Client: A tryptophan on a loop sits at the heart of the site I'm studying, on the SUKH-3 immunity protein from Actinokineospora globicatena.

The target sequence is: MRESYVWAPQTFEVLRAVGWTSDRAVDTARWEAEIGAGGFTIGDPTFEPTRRFLAEFGDLEVDDHGPGIPKGCIWFTIAPLAIWRRAASAVRTAERLGVNQVYPIGHVQGHAILVMSDEGEVYVDWGPGHANLGSEREAIARLIQGDPVSVFNPRPS

The starting design, a 90-residue minibinder, is: NIEEENLELFFSILFKKLDGKNIPVNILSKFYAKVIEILRRKGLLNMKDKKEAEEKYRKIAKKYFKLLMDYMNGKFKSLEELFKELEKVV

Predicted structure:
Amino acid sequence: MRESYVWAPQTFEVLRAVGWTSDRAVDTARWEAEIGAGGFTIGDPTFEPTRRFLAEFGDLEVDDHGPGIPKGCIWFTIAPLAIWRRAASAVRTAERLGVNQVYPIGHVQGHAILVMSDEGEVYVDWGPGHANLGSEREAIARLIQGDPVSVFNPRPS
Amino acid sequence: NIEEENLELFFSILFKKLDGKNIPVNILSKFYAKVIEILRRKGLLNMKDKKEAEEKYRKIAKKYFKLLMDYMNGKFKSLEELFKELEKVV
């Protein structure tokens, strides 16, 4: 499932600086406990994309400024925040996105939530507005590089 | 709680205008955060009358949307200049 992804050189340097490695696989047990405590079902295949993502990127934080930081980079943290997103709230978000389930995986600028769907897509959730960042490494690259994304307001129906 | 409801109302109006636009994630997220900070500091999130809030928010959101699009079209040299204009609206 995880494909070979070619990082832009500046993006790669940012990732190395915050502790990413190509074989990174950190223990996810604490985050699974936090997510489970929030009422999410984590023993289901729908969680596997989230587990894989957290094993690779969990605990990483990227600032939006500093040496080597791309102009378009945004401050984000990959850390599930069970307090920020409860399973009941996630049902509404999943409905808006047209997916079965979403899981909290982090935040952007301290205000918008990063979620991962059961299909492995990462979204920025500003509440009434969303943007699909793509899967796993693609999403991380977009956050660091500041690529334009299509904003959408998912309407009922 | 009232603040959350009013933020949801405001951003529902604003994101309806943004639907289908291509915007860098960093720009939109910094704009989003700044708008929250301005509205909170100016006391605009405590309105209990939702009809009154909606009318005010439609006027503000219209101007904020235009300013953001002006930024995307190169009319400002920096986000800081955009943020100064957002401040003037309220």

How do they meet?

Consultant: The structures here are computer models, and every effect on binding is predicted by scoring them, not measured. That tryptophan, the target's W126, touches binder residues F15, L28, S29 and Y32. The binder's first helix leans on target P128, and a short binder strand pairs with the backbone of target V149 and V151.

Client: What do the binder swaps F15->W/L28->D/Y32->L do?

Consultant: Predicted affinity falls sharply. All three original side chains touch target W126, and the variant has no reliable pose. Placing aspartate's charge against that nonpolar surface is probably costly, though the swaps can't be judged separately.

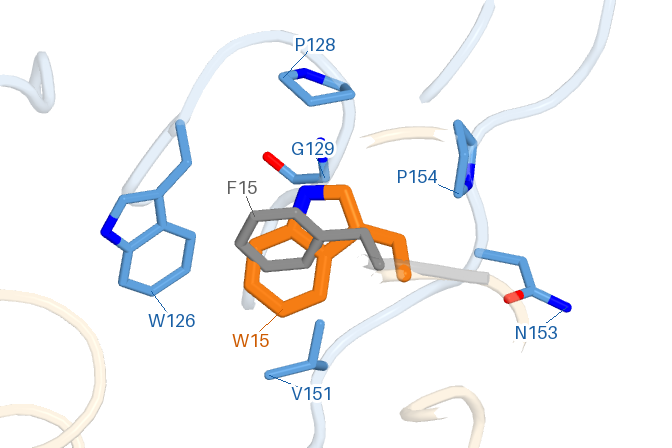
F15->W near target W126, P128 and V151, with the old side chain gray, the new one orange and target residues blue. In every panel, a dashed line is a polar contact in that particular model; the text follows the consensus of the predictions, so the two can differ.

Client: And F11->Y/F15->H/D19->Y?

Consultant: This variant is far inferior to the start by the score, and its placement is uncertain. Binder F11 and F15 originally rest on target P128, while binder D19 hydrogen-bonds to the backbone of target N153 and forms a salt bridge with target R155. More polar rings may suit the proline less, and tyrosine cannot supply the charge.

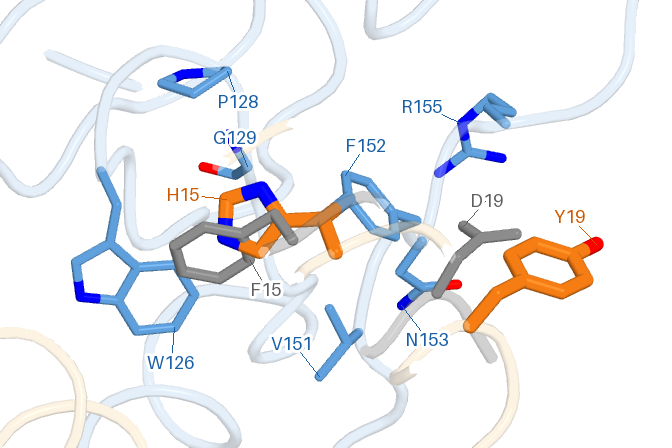
F15->H and D19->Y beside target W126, P128, N153 and R155.

Client: How about F15->S/N22->D/V25->L?

Consultant: It is predicted to bind much more weakly. Binder L25 reaches further nonpolar target residues, including I74, L133 and L143, and binder D22 meets target P148. But serine only grazes the patch F15 covered, and binder D19 lets go of target N153. Those losses seem to outweigh the gains.

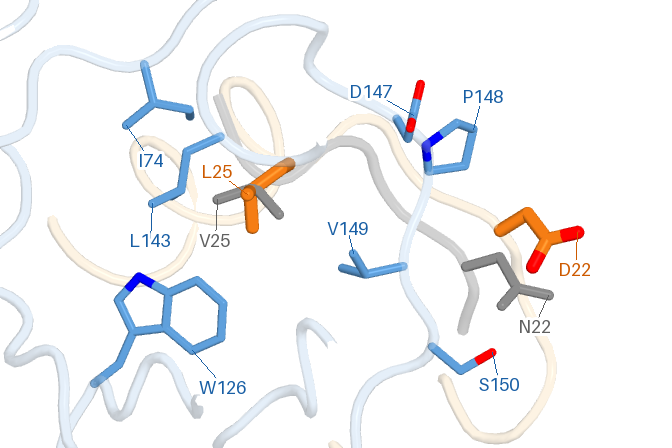
V25->L and N22->D among target I74, W126, L143 and P148.

Client: What happens with D19->Y/V25->S/N26->Y?

Consultant: Predicted affinity is much lower, with no trustworthy pose to inspect. In the start, binder V25 sits against target V149, and binder N26 hydrogen-bonds to the backbone of target G72. Giving up those side chains along with D19 plausibly loosens several anchors at once.

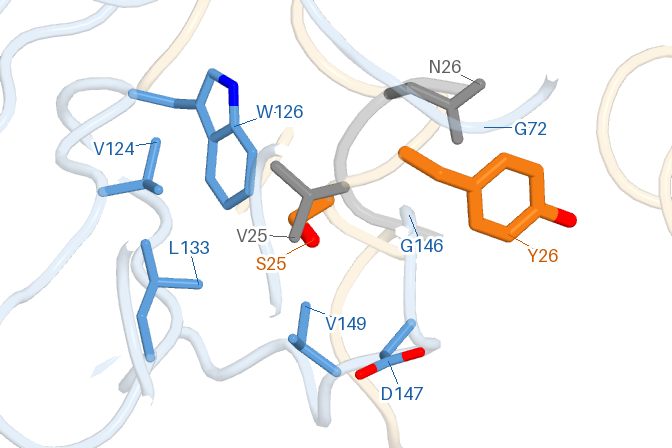
V25->S and N26->Y, laid onto the earlier design's pose, near target G72, G146 and V149.

Client: And F15->K/S29->W?

Consultant: By the score it is far inferior, and no dependable arrangement emerges. Lysine brings a charge to the nonpolar patch under binder F15. The small binder S29 hydrogen-bonds to target W126 beside target I74, where a tryptophan may not fit.

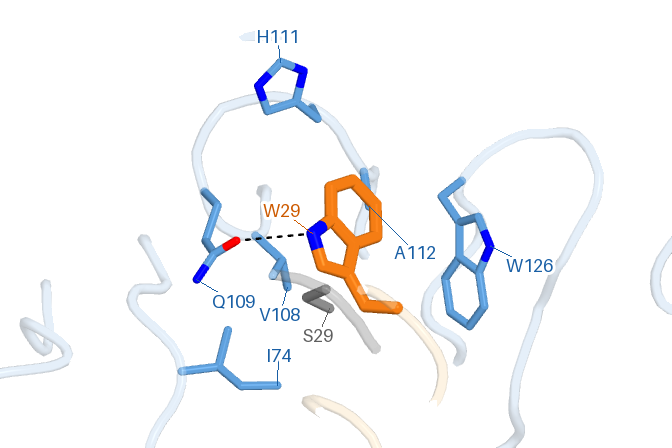
S29->W amid target I74, V108, Q109 and W126.

Client: What about L18->Q/D19->E/S29->G?

Consultant: Predicted affinity drops steeply, so the start remains the best design so far. Binder L18 only brushes target V151, and the variant's own contacts are uncertain. Glycine removes the hydroxyl that bonds to target W126 and may destabilize the helix, while glutamate may overreach at target N153.

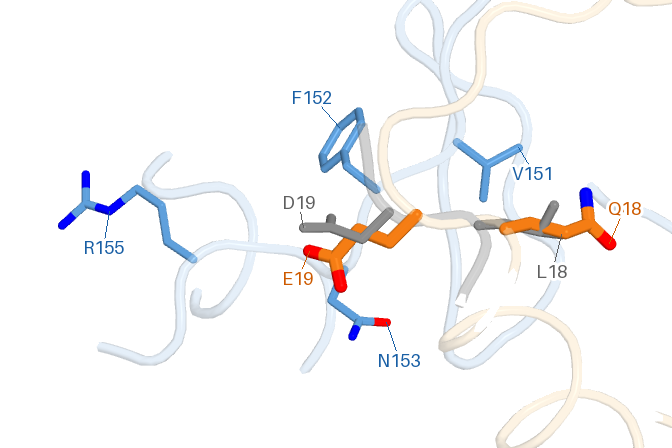
D19->E and L18->Q alongside target V151, N153 and R155.

Client: How does N22->I/S29->T/Y32->H fare?

Consultant: It is predicted to bind more tightly and becomes the best design so far. Binder I22 settles on target S150, which asparagine hardly reached. Binder T29 keeps target I74 and adds target V108 and Q109. Binder H32 still touches target H111 and W126, without tyrosine's hydrogen bond, and binder V25 and N26 gain target G146. The branched side chains may fill space better, but no single swap can take the credit.

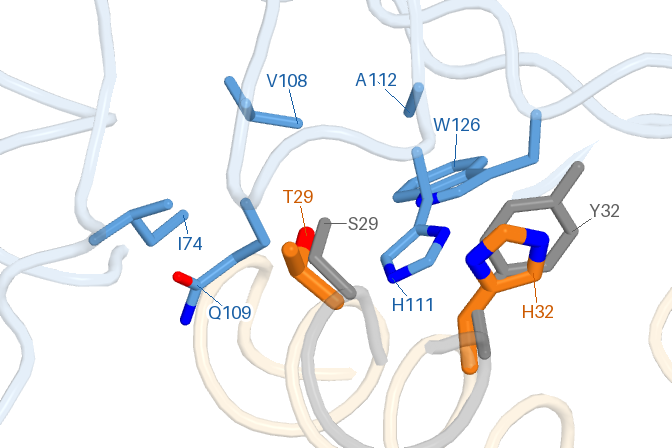
S29->T and Y32->H facing target V108, Q109, H111 and W126.

Client: Building on that, what does F11->Y/N26->Y do?

Consultant: Predicted affinity falls. Binder Y11 still lies on target P128, but binder Y26 lacks asparagine's contact with target I74, and neighboring V25 leaves target I74 and W126. The larger ring may nudge the start of the binder's second helix.

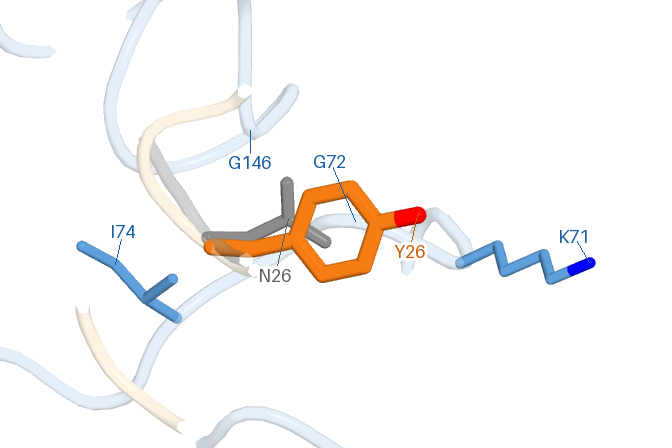
N26->Y next to target G72, I74 and G146.

Client: And F11->L/L28->M?

Consultant: This one is superior by the score and is carried forward as the best design so far. Binder L11 keeps target P128, and binder M28 keeps target W126 and V151. Binder H32 gains a hydrogen bond to the backbone of target W126, perhaps because flexible methionine lets the helix settle. Binder V25 leaves target I74 and W126 here too, so that loss alone can't explain the previous result.

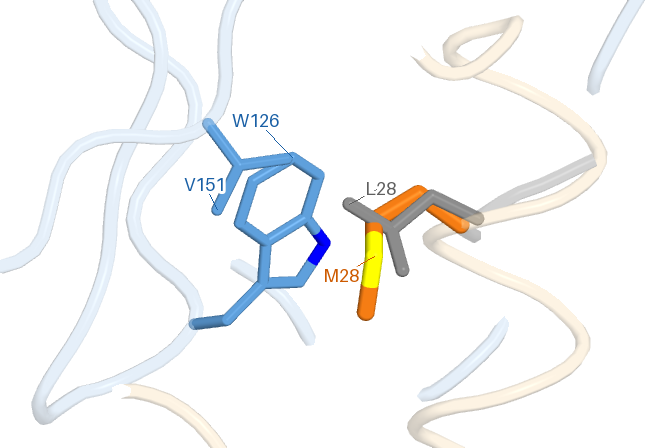
L28->M against target W126 and V151.

Client: What comes of F15->L/I23->Y?

Consultant: Much weaker binding is predicted, without a convincing pose. Binder F15 spans target W126, P128, G129, V151 and N153, probably too wide a patch for leucine. Binder I23 pairs with target V149 through its backbone, and a bulky tyrosine might disturb that pairing.

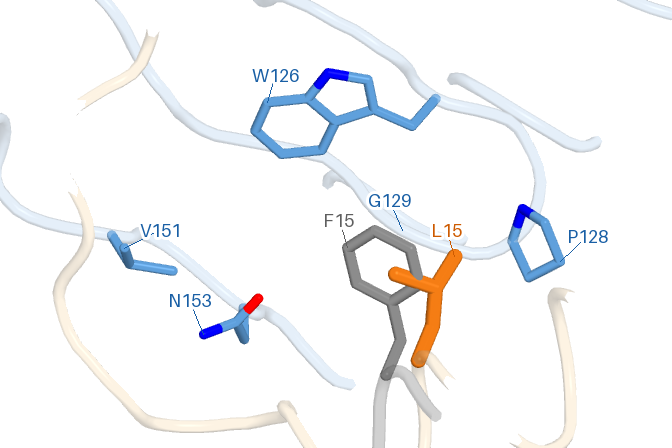
F15->L surrounded by target W126, P128, G129, V151 and N153.

Client: How about K16->R/D19->S/P24->E?

Consultant: Predicted affinity is lower. Binder S19 retains the hydrogen bond to the backbone of target N153 but no longer packs against that residue. Binder R16 stays peripheral, and binder E24 gains target P148. Shortening position 19 or losing proline's rigidity could be the cost.

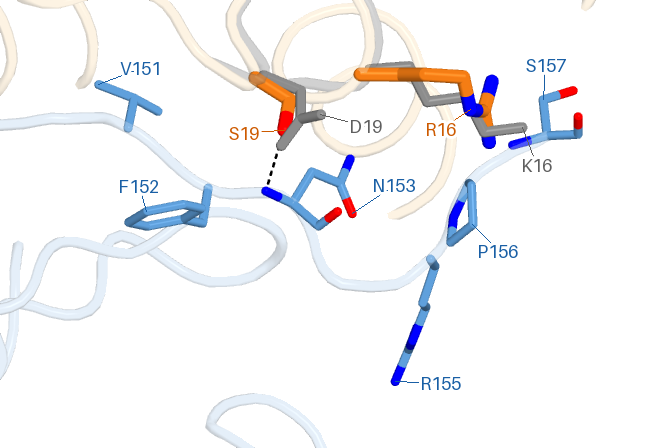
D19->S and K16->R near target N153 and R155.

Client: And D19->Y/K21->Q/I23->L?

Consultant: It is far inferior by the score. The strand pairing with target V149 and V151 survives. Binder Y19 lies against target F152 and N153 but lacks aspartate's hydrogen bond. Farther away, binder K30 loses its salt bridge to target D64, and binder H32 its bond to target W126. Added packing apparently doesn't replace those polar links.

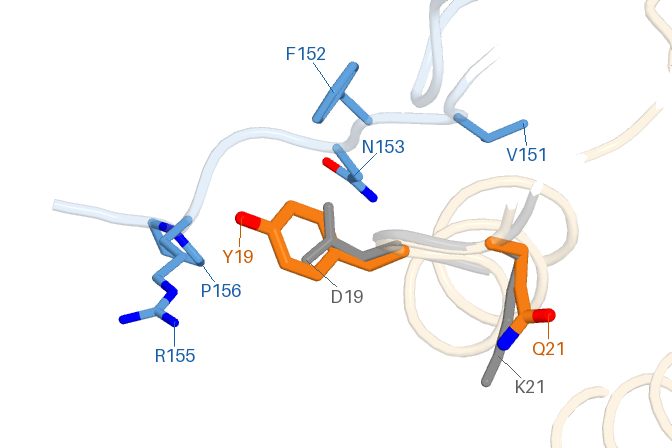
D19->Y and K21->Q by target V151, F152 and N153.

Client: What does L11->E/P24->Y/H32->F give?

Consultant: A large fall in predicted affinity. Binder F32 touches target W126 and P128, but its ring cannot make histidine's hydrogen bond. Binder E11 sets a charge against target P128, which is probably unfavorable. Binder Y24 gains target P148, while adjacent V25 loses its backbone bond to target D147.

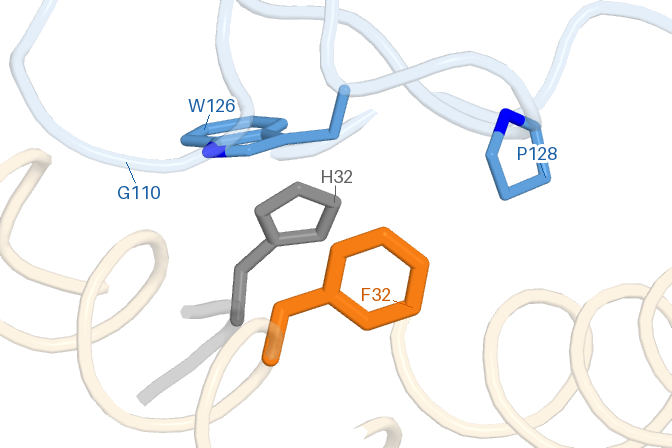
H32->F with target G110, W126 and P128.

Client: What about F15->Y/P24->A/M28->N?

Consultant: The variant is predicted to bind far more weakly. The binder shifts position, and neither Y15 nor N28 holds a consistent contact. Both replace nonpolar side chains lying on target W126 and V151, suggesting that this surface tolerates polar groups poorly.

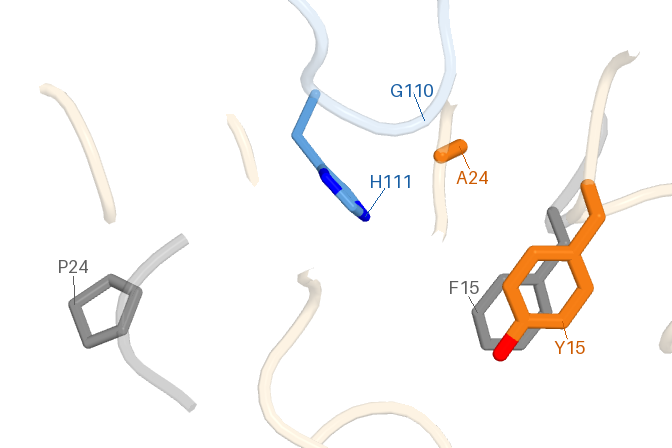
F15->Y and P24->A, with the old binder laid onto the new pose, near target G110 and H111.

Client: And K16->I/M28->L/T29->L?

Consultant: Predicted affinity is much lower. Binder I16 gains target R155, and binder L28 touches the same partners as methionine. Binder L29 reaches target I74 and V124 but forfeits the hydrogen bond to target W126, while binder F15 slips off target G129 and V151. Since the starting design accommodates L28, I suspect L29, though it isn't tested alone.

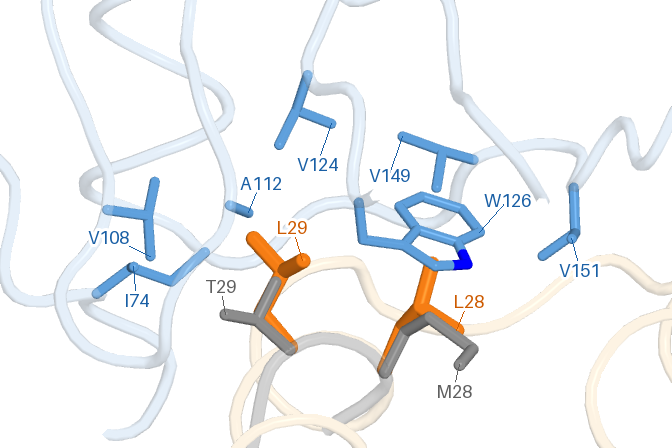
T29->L and M28->L among target I74, V108, V124, W126 and V151.

Client: Which design is best overall?

Consultant: The one carrying F11->L/N22->I/L28->M/S29->T/Y32->H. It is far superior to the start by the score, and its interface is modelled with confidence.

Its sequence is: NIEEENLELFLSILFKKLDGKIIPVNIMTKFHAKVIEILRRKGLLNMKDKKEAEEKYRKIAKKYFKLLMDYMNGKFKSLEELFKELEKVV

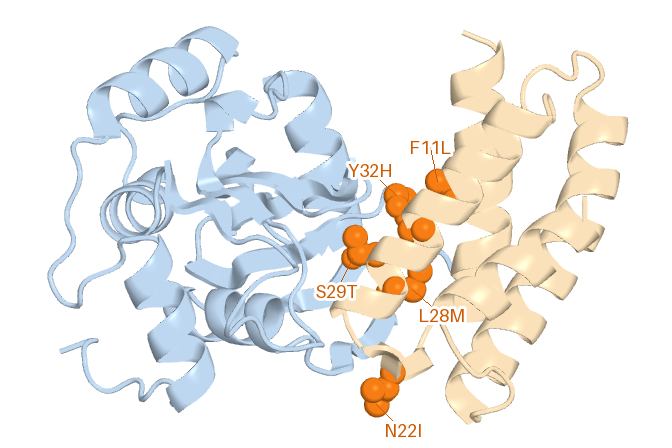
The whole final complex, target pale blue and binder pale orange, with side chains that differ from the start as orange spheres.

Client: So what does this target want from a binder?

Consultant: The predictions favor nonpolar cover over target W126, P128 and V151, from phenylalanine at binder position 15, leucine at 11 and methionine at 28. They also favor hydrogen bonds to target W126, from a small hydroxyl-bearing threonine at binder position 29 and a histidine at 32. Along the edge, they favor binder D19 against target N153, isoleucine at binder position 22, and intact backbone pairing with target D147, V149 and V151. Binder E8 and K30 add salt bridges to target R96 and D64.

Because the swaps come in groups, individual preferences are inferences. Still, every variant replacing binder F15 or D19 has lower predicted affinity. The predictions also argue against aspartate or asparagine at binder position 28, bulk or glycine at 29, and side chains at 32 that cannot donate a hydrogen bond.